The target was a bacterial thioesterase domain-containing protein. Its binding site lay across several strands and an adjoining loop, where hydrophobic side chains were bordered by charged, mostly basic ones.

Target sequence: MIWKQEFTLEGIQQICQNTLVDHLDIVFTDFGDNYLEATMPVDHRTVQPARLLHGGASVALAETIGSVASQLCIPNIETHMAVGVEINANHLRSATRGRVSGRATPLRIGRKLHIWEIRITDEKERLICVSRLTIAVVQRS

Starting minibinder, 85 residues: DENGNEEYSLDKFLAVMKEFFQELKAKNPDLTEEEFEDFAFLVYLIAGGKGTLSRSEVEFFFDVFVLLFDEDGEVTFDELIEALQ

A model of the two together, with the target as the first chain:
């Protein structure tokens, strides 16, 4: 199990009120010993002009899941925090309706560096986007 | 290169960064070899396909290195570029 903090999905969701997460209706839905999941709608809030899921919205979902997961893996959160360093994404399939689901799993969890893979799927479990997120664990200023 | 952009050996970059890391580790015993190996893994993961780094890639990875290991700013980008010449 990778988590260093105790948490609930409801607690995570409450912390994210009145943020980009809330604006995009990102909802945290599941976790296990080594993963965190959230969903996001495909609708007027998240589509691009051709009414396909915006690639940037997929990236926002990926960054959100990976950054929250990183924070939960830090043992000394009173003195240290997760900071995004780099994210990349491969957009593999369009989505036009419903909700997409993202799952973050670790590629590497070191003391100072976390690397996540985020896979985003549609309601038929088809792969929409694969993302990799690099997080630095830094001292709080 | 033909646009005036410099290309740097990835392996030489990591060798120089390892030397800087050892200097920092001598002053901060909390740093570990595993943490440098995590940094090297990241460099290979993002940029390992061609064996060279552009100047902007060197600057990016140097900035990451400083963020992770050099909170007092003891190593400079100019020192890195000189070592890579």
């Amino acid at each position: 199990m990778i988590w260093k903090q105790e948490f609930t999905l409801e607690g995570i969701q409450q912390i994210c009120q009145n943020t980009l997460v809330d604006h995009l209706d990102i909802v945290f839905t599941d976790f296990g010993d080594n993963y965190l999941e959230a969903t996001m709608p495909v609708d007027h809030r998240t589509v691009q002009p051709a009414r396909l899921l915006h690639g940037g919205a997929s990236v926002a979902l990926a960054e959100t899941i990976g950054s929250v997961a990183s924070q939960l893996c830090i043992p000394n959160i009173e003195t240290h925090m997760a900071v995004g360093v780099e994210i990349n994404a491969n957009h593999l399939r369009s989505a036009t309706r419903g909700r997409v689901s993202g799952r973050a799993t670790p590629l590497r969890i070191g003391r100072k560096l976390h690397i996540w893979e985020i896979r985003i799927t549609d309601e038929k479990e088809r792969l929409i986007c694969v993302s990799r997120l690099t997080i630095a664990v830094v001292q709080r200023s | 290169d033909e646009n005036g952009n410099e290309e740097y050996s990835l392996d030489k970059f990591l060798a120089v960064m390892k030397e800087f890391f050892q200097e920092l580790k001598a002053k901060n015993p909390d740093l570990t070899e595993e943490e440098f190996e995590d940094f090297a893994f990241l460099v290979y993961l993002i940029a390992g396909g061609k064996g060279t780094l552009s100047r902007s890639e060197v600057e990016f990875f140097f900035d990451v290195f400083v963020l992770l290991f050099d909170e007092d700013g003891e190593v400079t980008f100019d020192e890195l570029i000189e070592a890579l010449q």

All structures and binding changes described here were computed predictions, not measurements.

In the starting model, helix 2 of the binder laid F41, L42 and L45 over the patch around target L113 and I115, while its E35 and D38 formed salt bridges with target R111 and R108, respectively. Binder D30, in the preceding loop, made a backbone hydrogen bond to target R111. From helix 3, F60 met target V85 and E86, and binder L67, L68 and F69 together covered target K112, L113, A136 and V138. This design was the first lead, and each mutant was built on, and compared with, the lead current at the time.

## Mutant 1: position 69

The first mutant carried F to E at position 69; predicted target binding diminished sharply. On helix 3, F69 had rested against target K112, whereas the mutant could not be placed on the target with confidence. Although glutamate can pair with lysine, the result suggested that a ring lying along the lysine's aliphatic stem suited this site better. The starting design remained the lead.

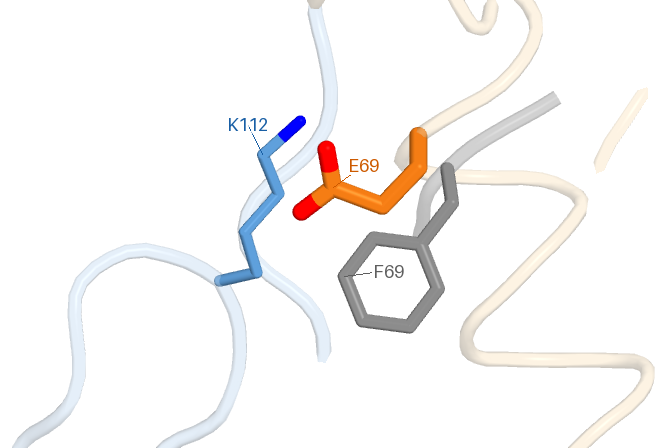
F to E at position 69 beside target K112, with the old side chain in gray, the new one in orange and the target residue in blue. Only one of the repeated predictions is pictured each time, with dashes for its possible hydrogen bonds; the text goes by what most predictions agree on, which may be fewer bonds.

## Mutant 2: position 46

I to Q at position 46 was likely an improvement in predicted binding. The isoleucine, on helix 2, had only grazed target E86 and R132, while glutamine formed hydrogen bonds to target E86 and T134. Its amide can both donate and accept hydrogen bonds, which probably suited this polar part of the strands better than a hydrocarbon did. This mutant became the current lead.

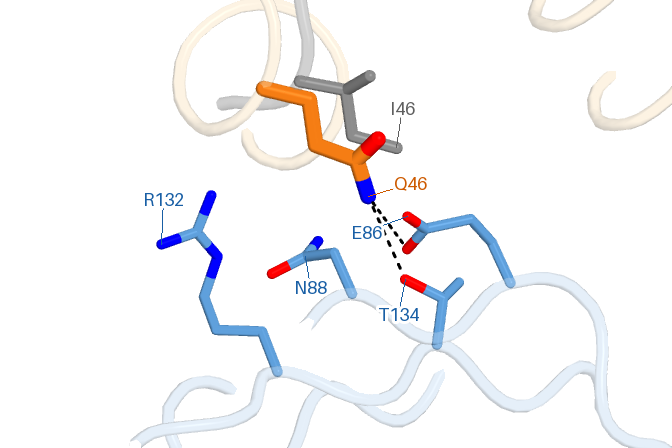
I to Q at position 46, with target E86, N88, R132 and T134.

## Mutant 3: positions 38 and 68

The variant with D to N at position 38 and L to D at position 68 was expected to bind far more weakly than the current lead. Binder D38 had formed a salt bridge with target R108 and touched L113. Binder L68 had lain against target K112 and A136, with a backbone hydrogen bond to the lysine. No reliable bound arrangement emerged for the mutant. Either removing the charge facing an arginine or putting one into a hydrophobic contact could have been responsible, and neither substitution was kept.

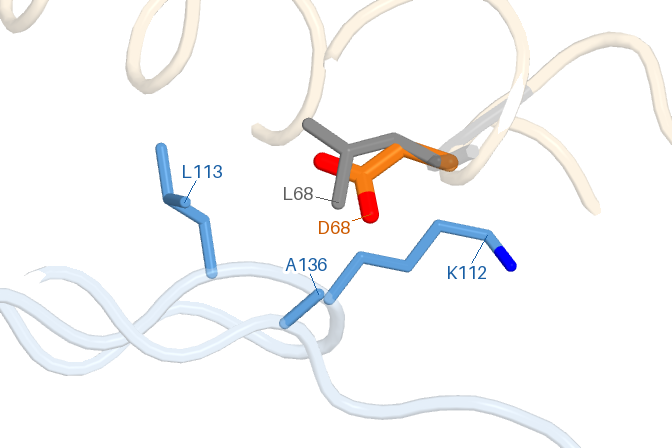
L to D at position 68, laid onto the earlier design's pose, with target K112, L113 and A136.

## Mutant 4: position 68

This mutant carried L to Y at position 68; modelled binding fell steeply. Tyrosine retained the leucine's backbone hydrogen bond and its contacts with target K112 and A136, and also reached target L113. Elsewhere, however, binder L45 parted from target I115, binder L67 from target A136, and binder F69 from target K112. The larger ring may have unseated the two helices, so that a local gain came at a wider cost. Leucine was retained.

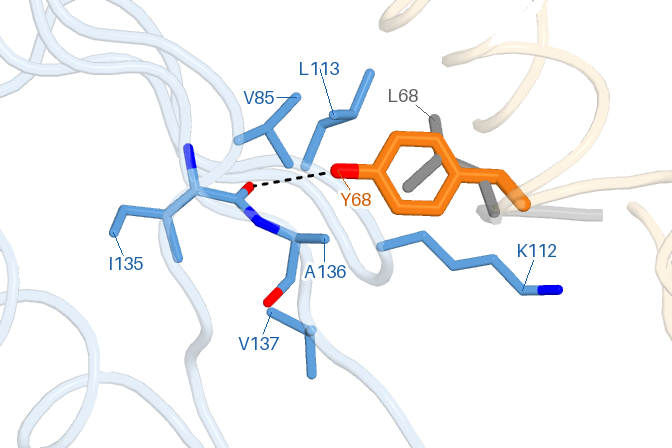
L to Y at position 68, among target residues including K112, L113 and A136.

## Mutant 5: positions 35 and 55

E to D at position 35, together with R to Y at position 55, was predicted to be an improvement. On helix 2, the shorter aspartate kept the salt bridge with target R111 but gave up the glutamate's packing against target R111 and K112. Position 55, on helix 3, had no persistent contact with the target as either residue. The contacts did not explain the gain, and neither substitution could be credited alone. Both were carried forward, alongside Q46, in the new lead.

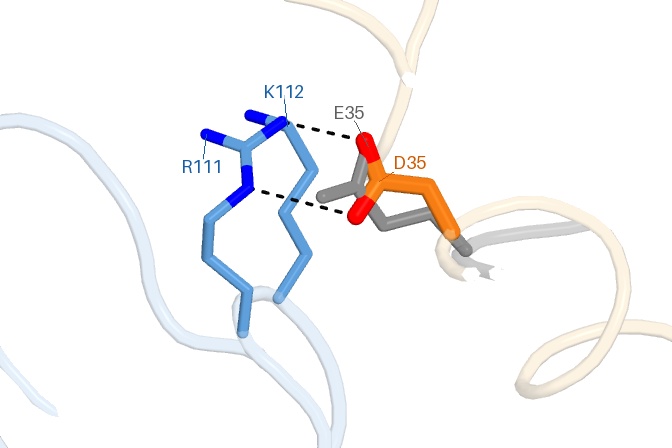
E to D at position 35, with target R111 and K112.

## Mutant 6: positions 41 and 46

The variant with F to H at position 41 and Q to L at position 46 was expected to show much weaker binding than the current lead. Binder F41 had spanned target R108 and I115, but the smaller, more polar histidine met only the arginine. Leucine at 46 touched target E86 without replacing the glutamine's hydrogen bonds to E86 and T134. Helix 2 thus lost both hydrophobic and polar contacts, and either loss may have contributed. The pair was discarded.

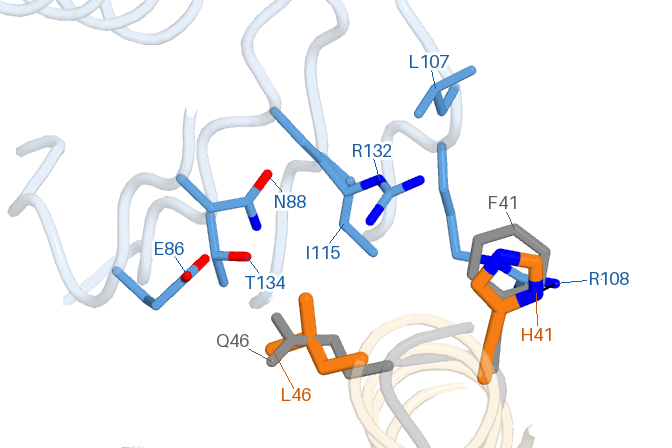
Q to L at position 46 and F to H at position 41, with target residues including E86, R108, I115 and T134.

## Mutant 7: positions 22 and 46

This mutant combined Q to E at position 22 with Q to D at position 46; predicted binding was preserved. Position 22, on helix 1, did not engage the target before or after. Aspartate at 46 exchanged the hydrogen bonds to target E86 and T134 for a salt bridge with target R132, plausibly a trade of similar worth. The lead was unchanged.

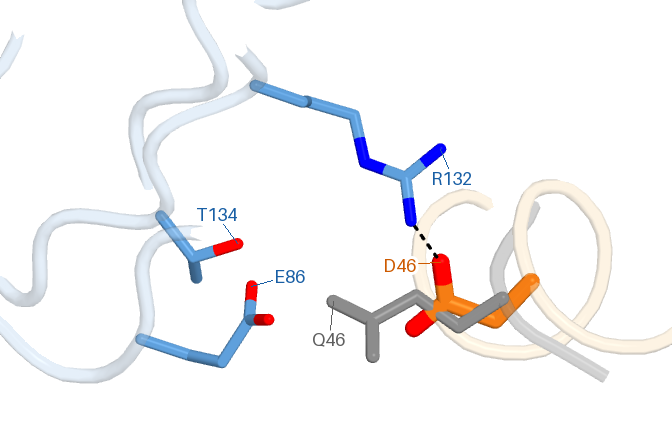
Q to D at position 46, with target E86, R132 and T134.

## Mutant 8: position 72

D to N at position 72 was likely neutral for computed binding. Neither side chain at this loop position held a lasting contact with the target, so removing the charge presumably left the interface undisturbed. The substitution was not adopted.

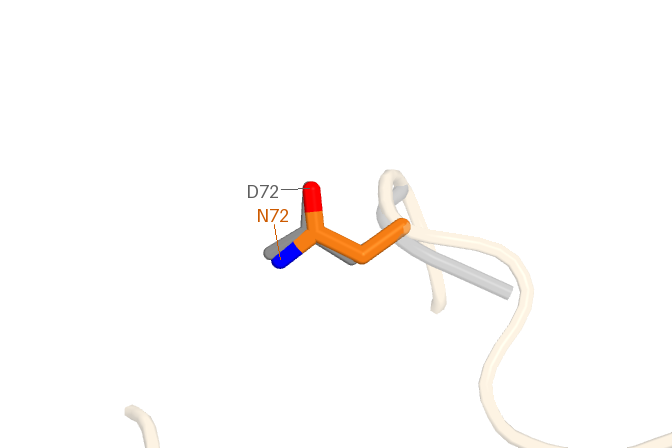
D to N at position 72, with no target residue close enough to be drawn.

## Mutant 9: positions 8 and 72

The variant with Y to F at position 8 and D to N at position 72 was expected to bind on par with the current lead. Both loop positions lacked stable target contacts before and after. Read alongside the preceding mutant, this suggested that the tyrosine hydroxyl also mattered little to the interface. The lead stood.

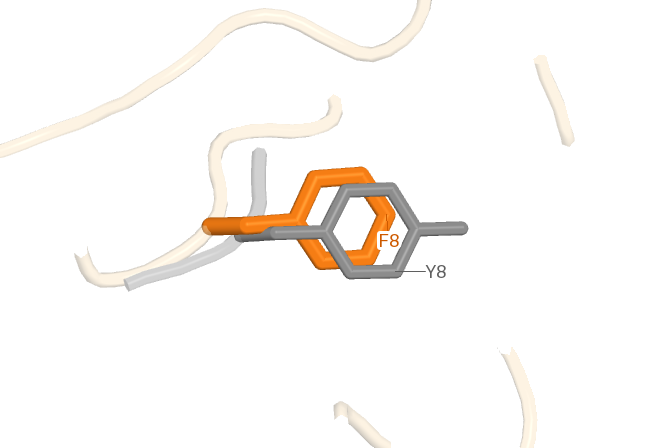
Y to F at position 8, with no target residue within drawing range.

## Mutant 10: position 46

This mutant carried Q to D at position 46 alone; modelled binding was maintained. Aspartate again paired with target R132 in place of the glutamine's hydrogen bonds to target E86 and T134, and did so without any change at binder position 22. With acidic, basic and hydroxyl groups close together, this part of the target apparently accepted more than one kind of polar partner. The lead kept Q46.

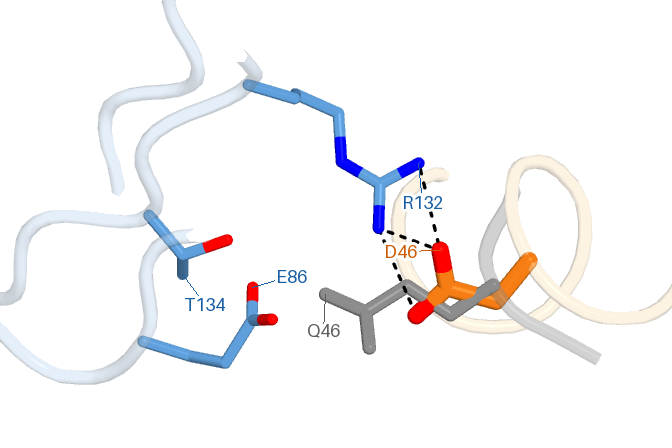
Q to D at position 46 as a single substitution, with target E86, R132 and T134.

## Mutant 11: positions 2 and 4

E to P at position 2 with G to V at position 4 was predicted to make little difference. Both substitutions restrict backbone freedom, but these positions in the N-terminal loop had no regular target contact in either design. Binder L67 lost its contact with target V138, for no evident reason and at no apparent cost. Neither substitution was carried forward.

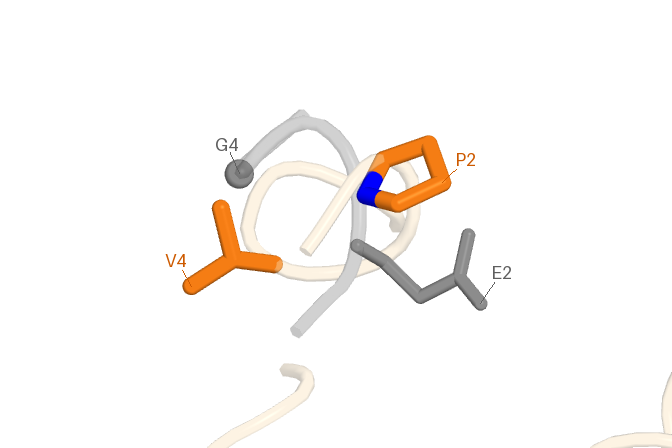
E to P at position 2 and G to V at position 4, with no target residue near enough to show.

## Mutant 12: position 59

The variant with E to R at position 59 was expected to bind about as well as the current lead. Although adjacent on helix 3 to the interface residue F60, position 59 made no sustained target contact with either charge. Successive helical residues point in different directions, which may explain why the reversal was tolerated. The lead kept E59.

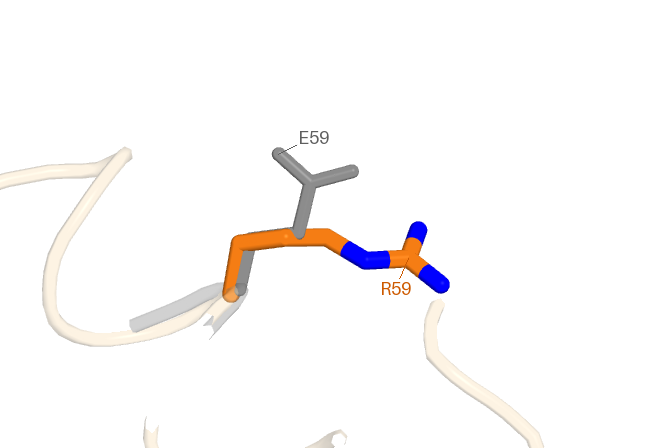
E to R at position 59, with no target residue close enough to appear.

## Mutant 13: positions 35 and 42

This mutant combined D to L at position 35 with L to R at position 42; predicted binding was greatly diminished. Binder D35 had paired with target R111, and binder L42 had nestled against target L113, I115 and T134. The mutant yielded no trustworthy model of the complex. Losing the salt bridge and forcing a long, charged side chain onto a largely hydrophobic patch were both plausible causes, but their effects could not be separated. Both substitutions were dropped.

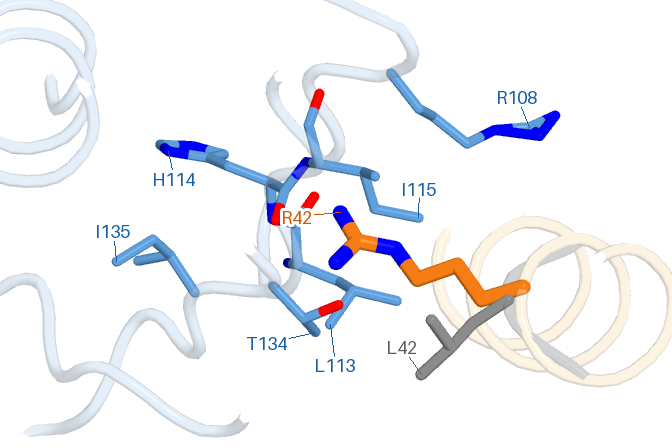
L to R at position 42, superimposed on the earlier design's pose, with target residues including L113, I115 and T134.

## Mutant 14: position 35

D to P at position 35 was likely a major setback for modelled binding. Proline touched target K112 but could not replace the aspartate's salt bridge with target R111, and the backbone hydrogen bond from binder D30 to that arginine also disappeared. Proline lacks an amide hydrogen and constrains the backbone, so it may have disturbed helix 2 and the preceding loop as well as removing a charge. D35 stayed.

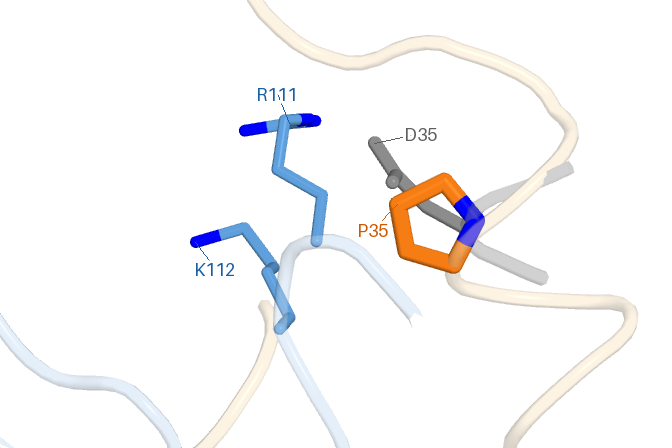
D to P at position 35, with target R111 and K112.

## Mutant 15: positions 32 and 67

The variant with T to W at position 32 and L to T at position 67 was expected to match the current lead in binding. In the loop, tryptophan lay against target R111, which T32 had only brushed, and binder D35 gained contact with target K112. On helix 3, the smaller threonine scarcely reached target A136 and V138, both previously covered by L67. Gain and loss may have cancelled, or both may have been minor. The lead did not change.

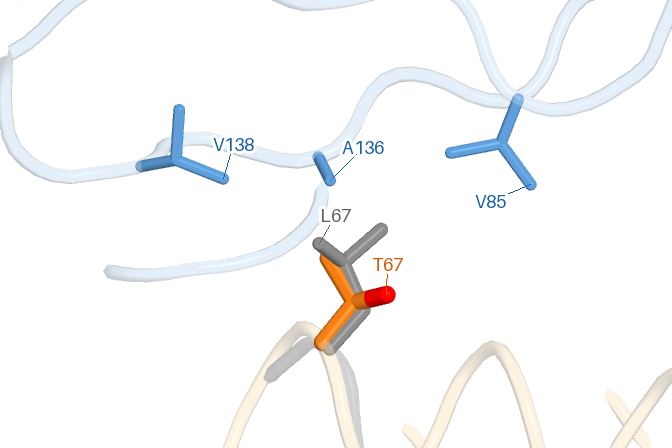
L to T at position 67, with target V85, A136 and V138.

## Mutant 16: position 41

This mutant carried F to L at position 41; computed binding diminished. Like histidine earlier, leucine kept the contact with target R108 but lost the one with target I115. Binder L45 also drew away from target R132. Hydrophobicity alone therefore seemed insufficient, and the reach of the phenyl ring was probably needed to span this part of the strands. F41 was retained.

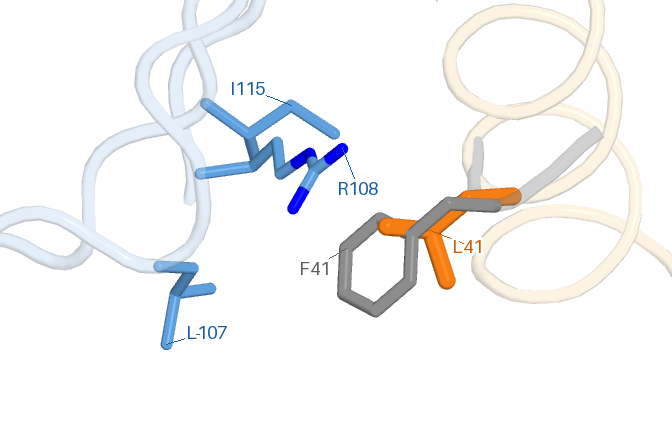
F to L at position 41, with target L107, R108 and I115.

## Mutant 17: position 31

L to F at position 31 was predicted to be neither a gain nor a loss. Both residues at this loop position made only glancing contact with target R111 and K112, so the larger ring apparently found no further surface to cover. The lead kept L31.

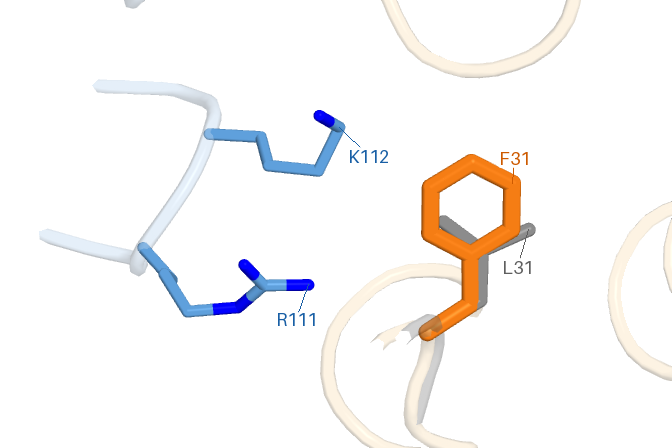
L to F at position 31, with target R111 and K112.

## The resulting design and the target's preferences

The best design overall was mutant 5, which carried E to D at position 35, I to Q at position 46 and R to Y at position 55. It was predicted to bind better than the starting design, and its interface was modelled with confidence.

Final sequence: DENGNEEYSLDKFLAVMKEFFQELKAKNPDLTEEDFEDFAFLVYLQAGGKGTLSYSEVEFFFDVFVLLFDEDGEVTFDELIEALQ

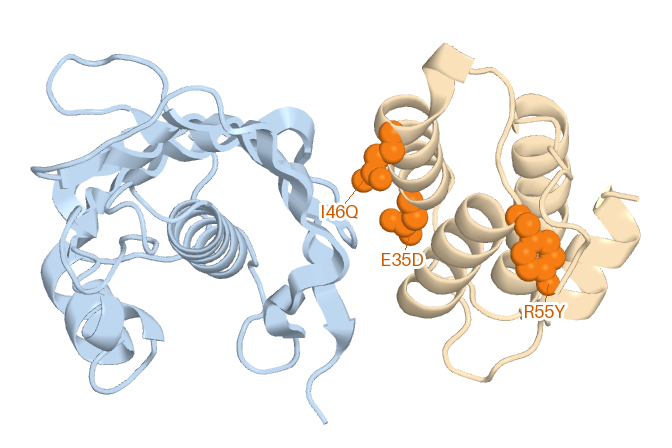
The whole final complex, with the target in pale blue, the binder in pale orange and the side chains that differ from the start as orange spheres.

The predictions favored a hydrophobic face on helix 2, with binder F41, L42 and L45 over the patch around target L113 and I115, flanked by polar residues matched to the target's own. On one side, binder D35 and D38 paired with target R111 and R108. On the other, position 46 did better with a polar residue than with isoleucine, whether glutamine facing target E86 and T134 or aspartate facing target R132. On helix 3, they favored leucine at 68 and phenylalanine at 69, both against target K112. Binder F60 and L67 completed that face, although the former was never varied and the latter could be replaced by threonine in one paired mutant.

The single substitutions the predictions disfavored were proline at 35, leucine at 41, the bulkier tyrosine at 68 and glutamate at 69. Paired mutants argued, less conclusively, against charges at 42 or 68, removal of the acids at 35 or 38, histidine at 41 and leucine at 46. Mutants altered only outside the interface made little difference. Overall, the models favored keeping closely fitted hydrophobic side chains at their existing size and giving the polar groups around them complementary partners.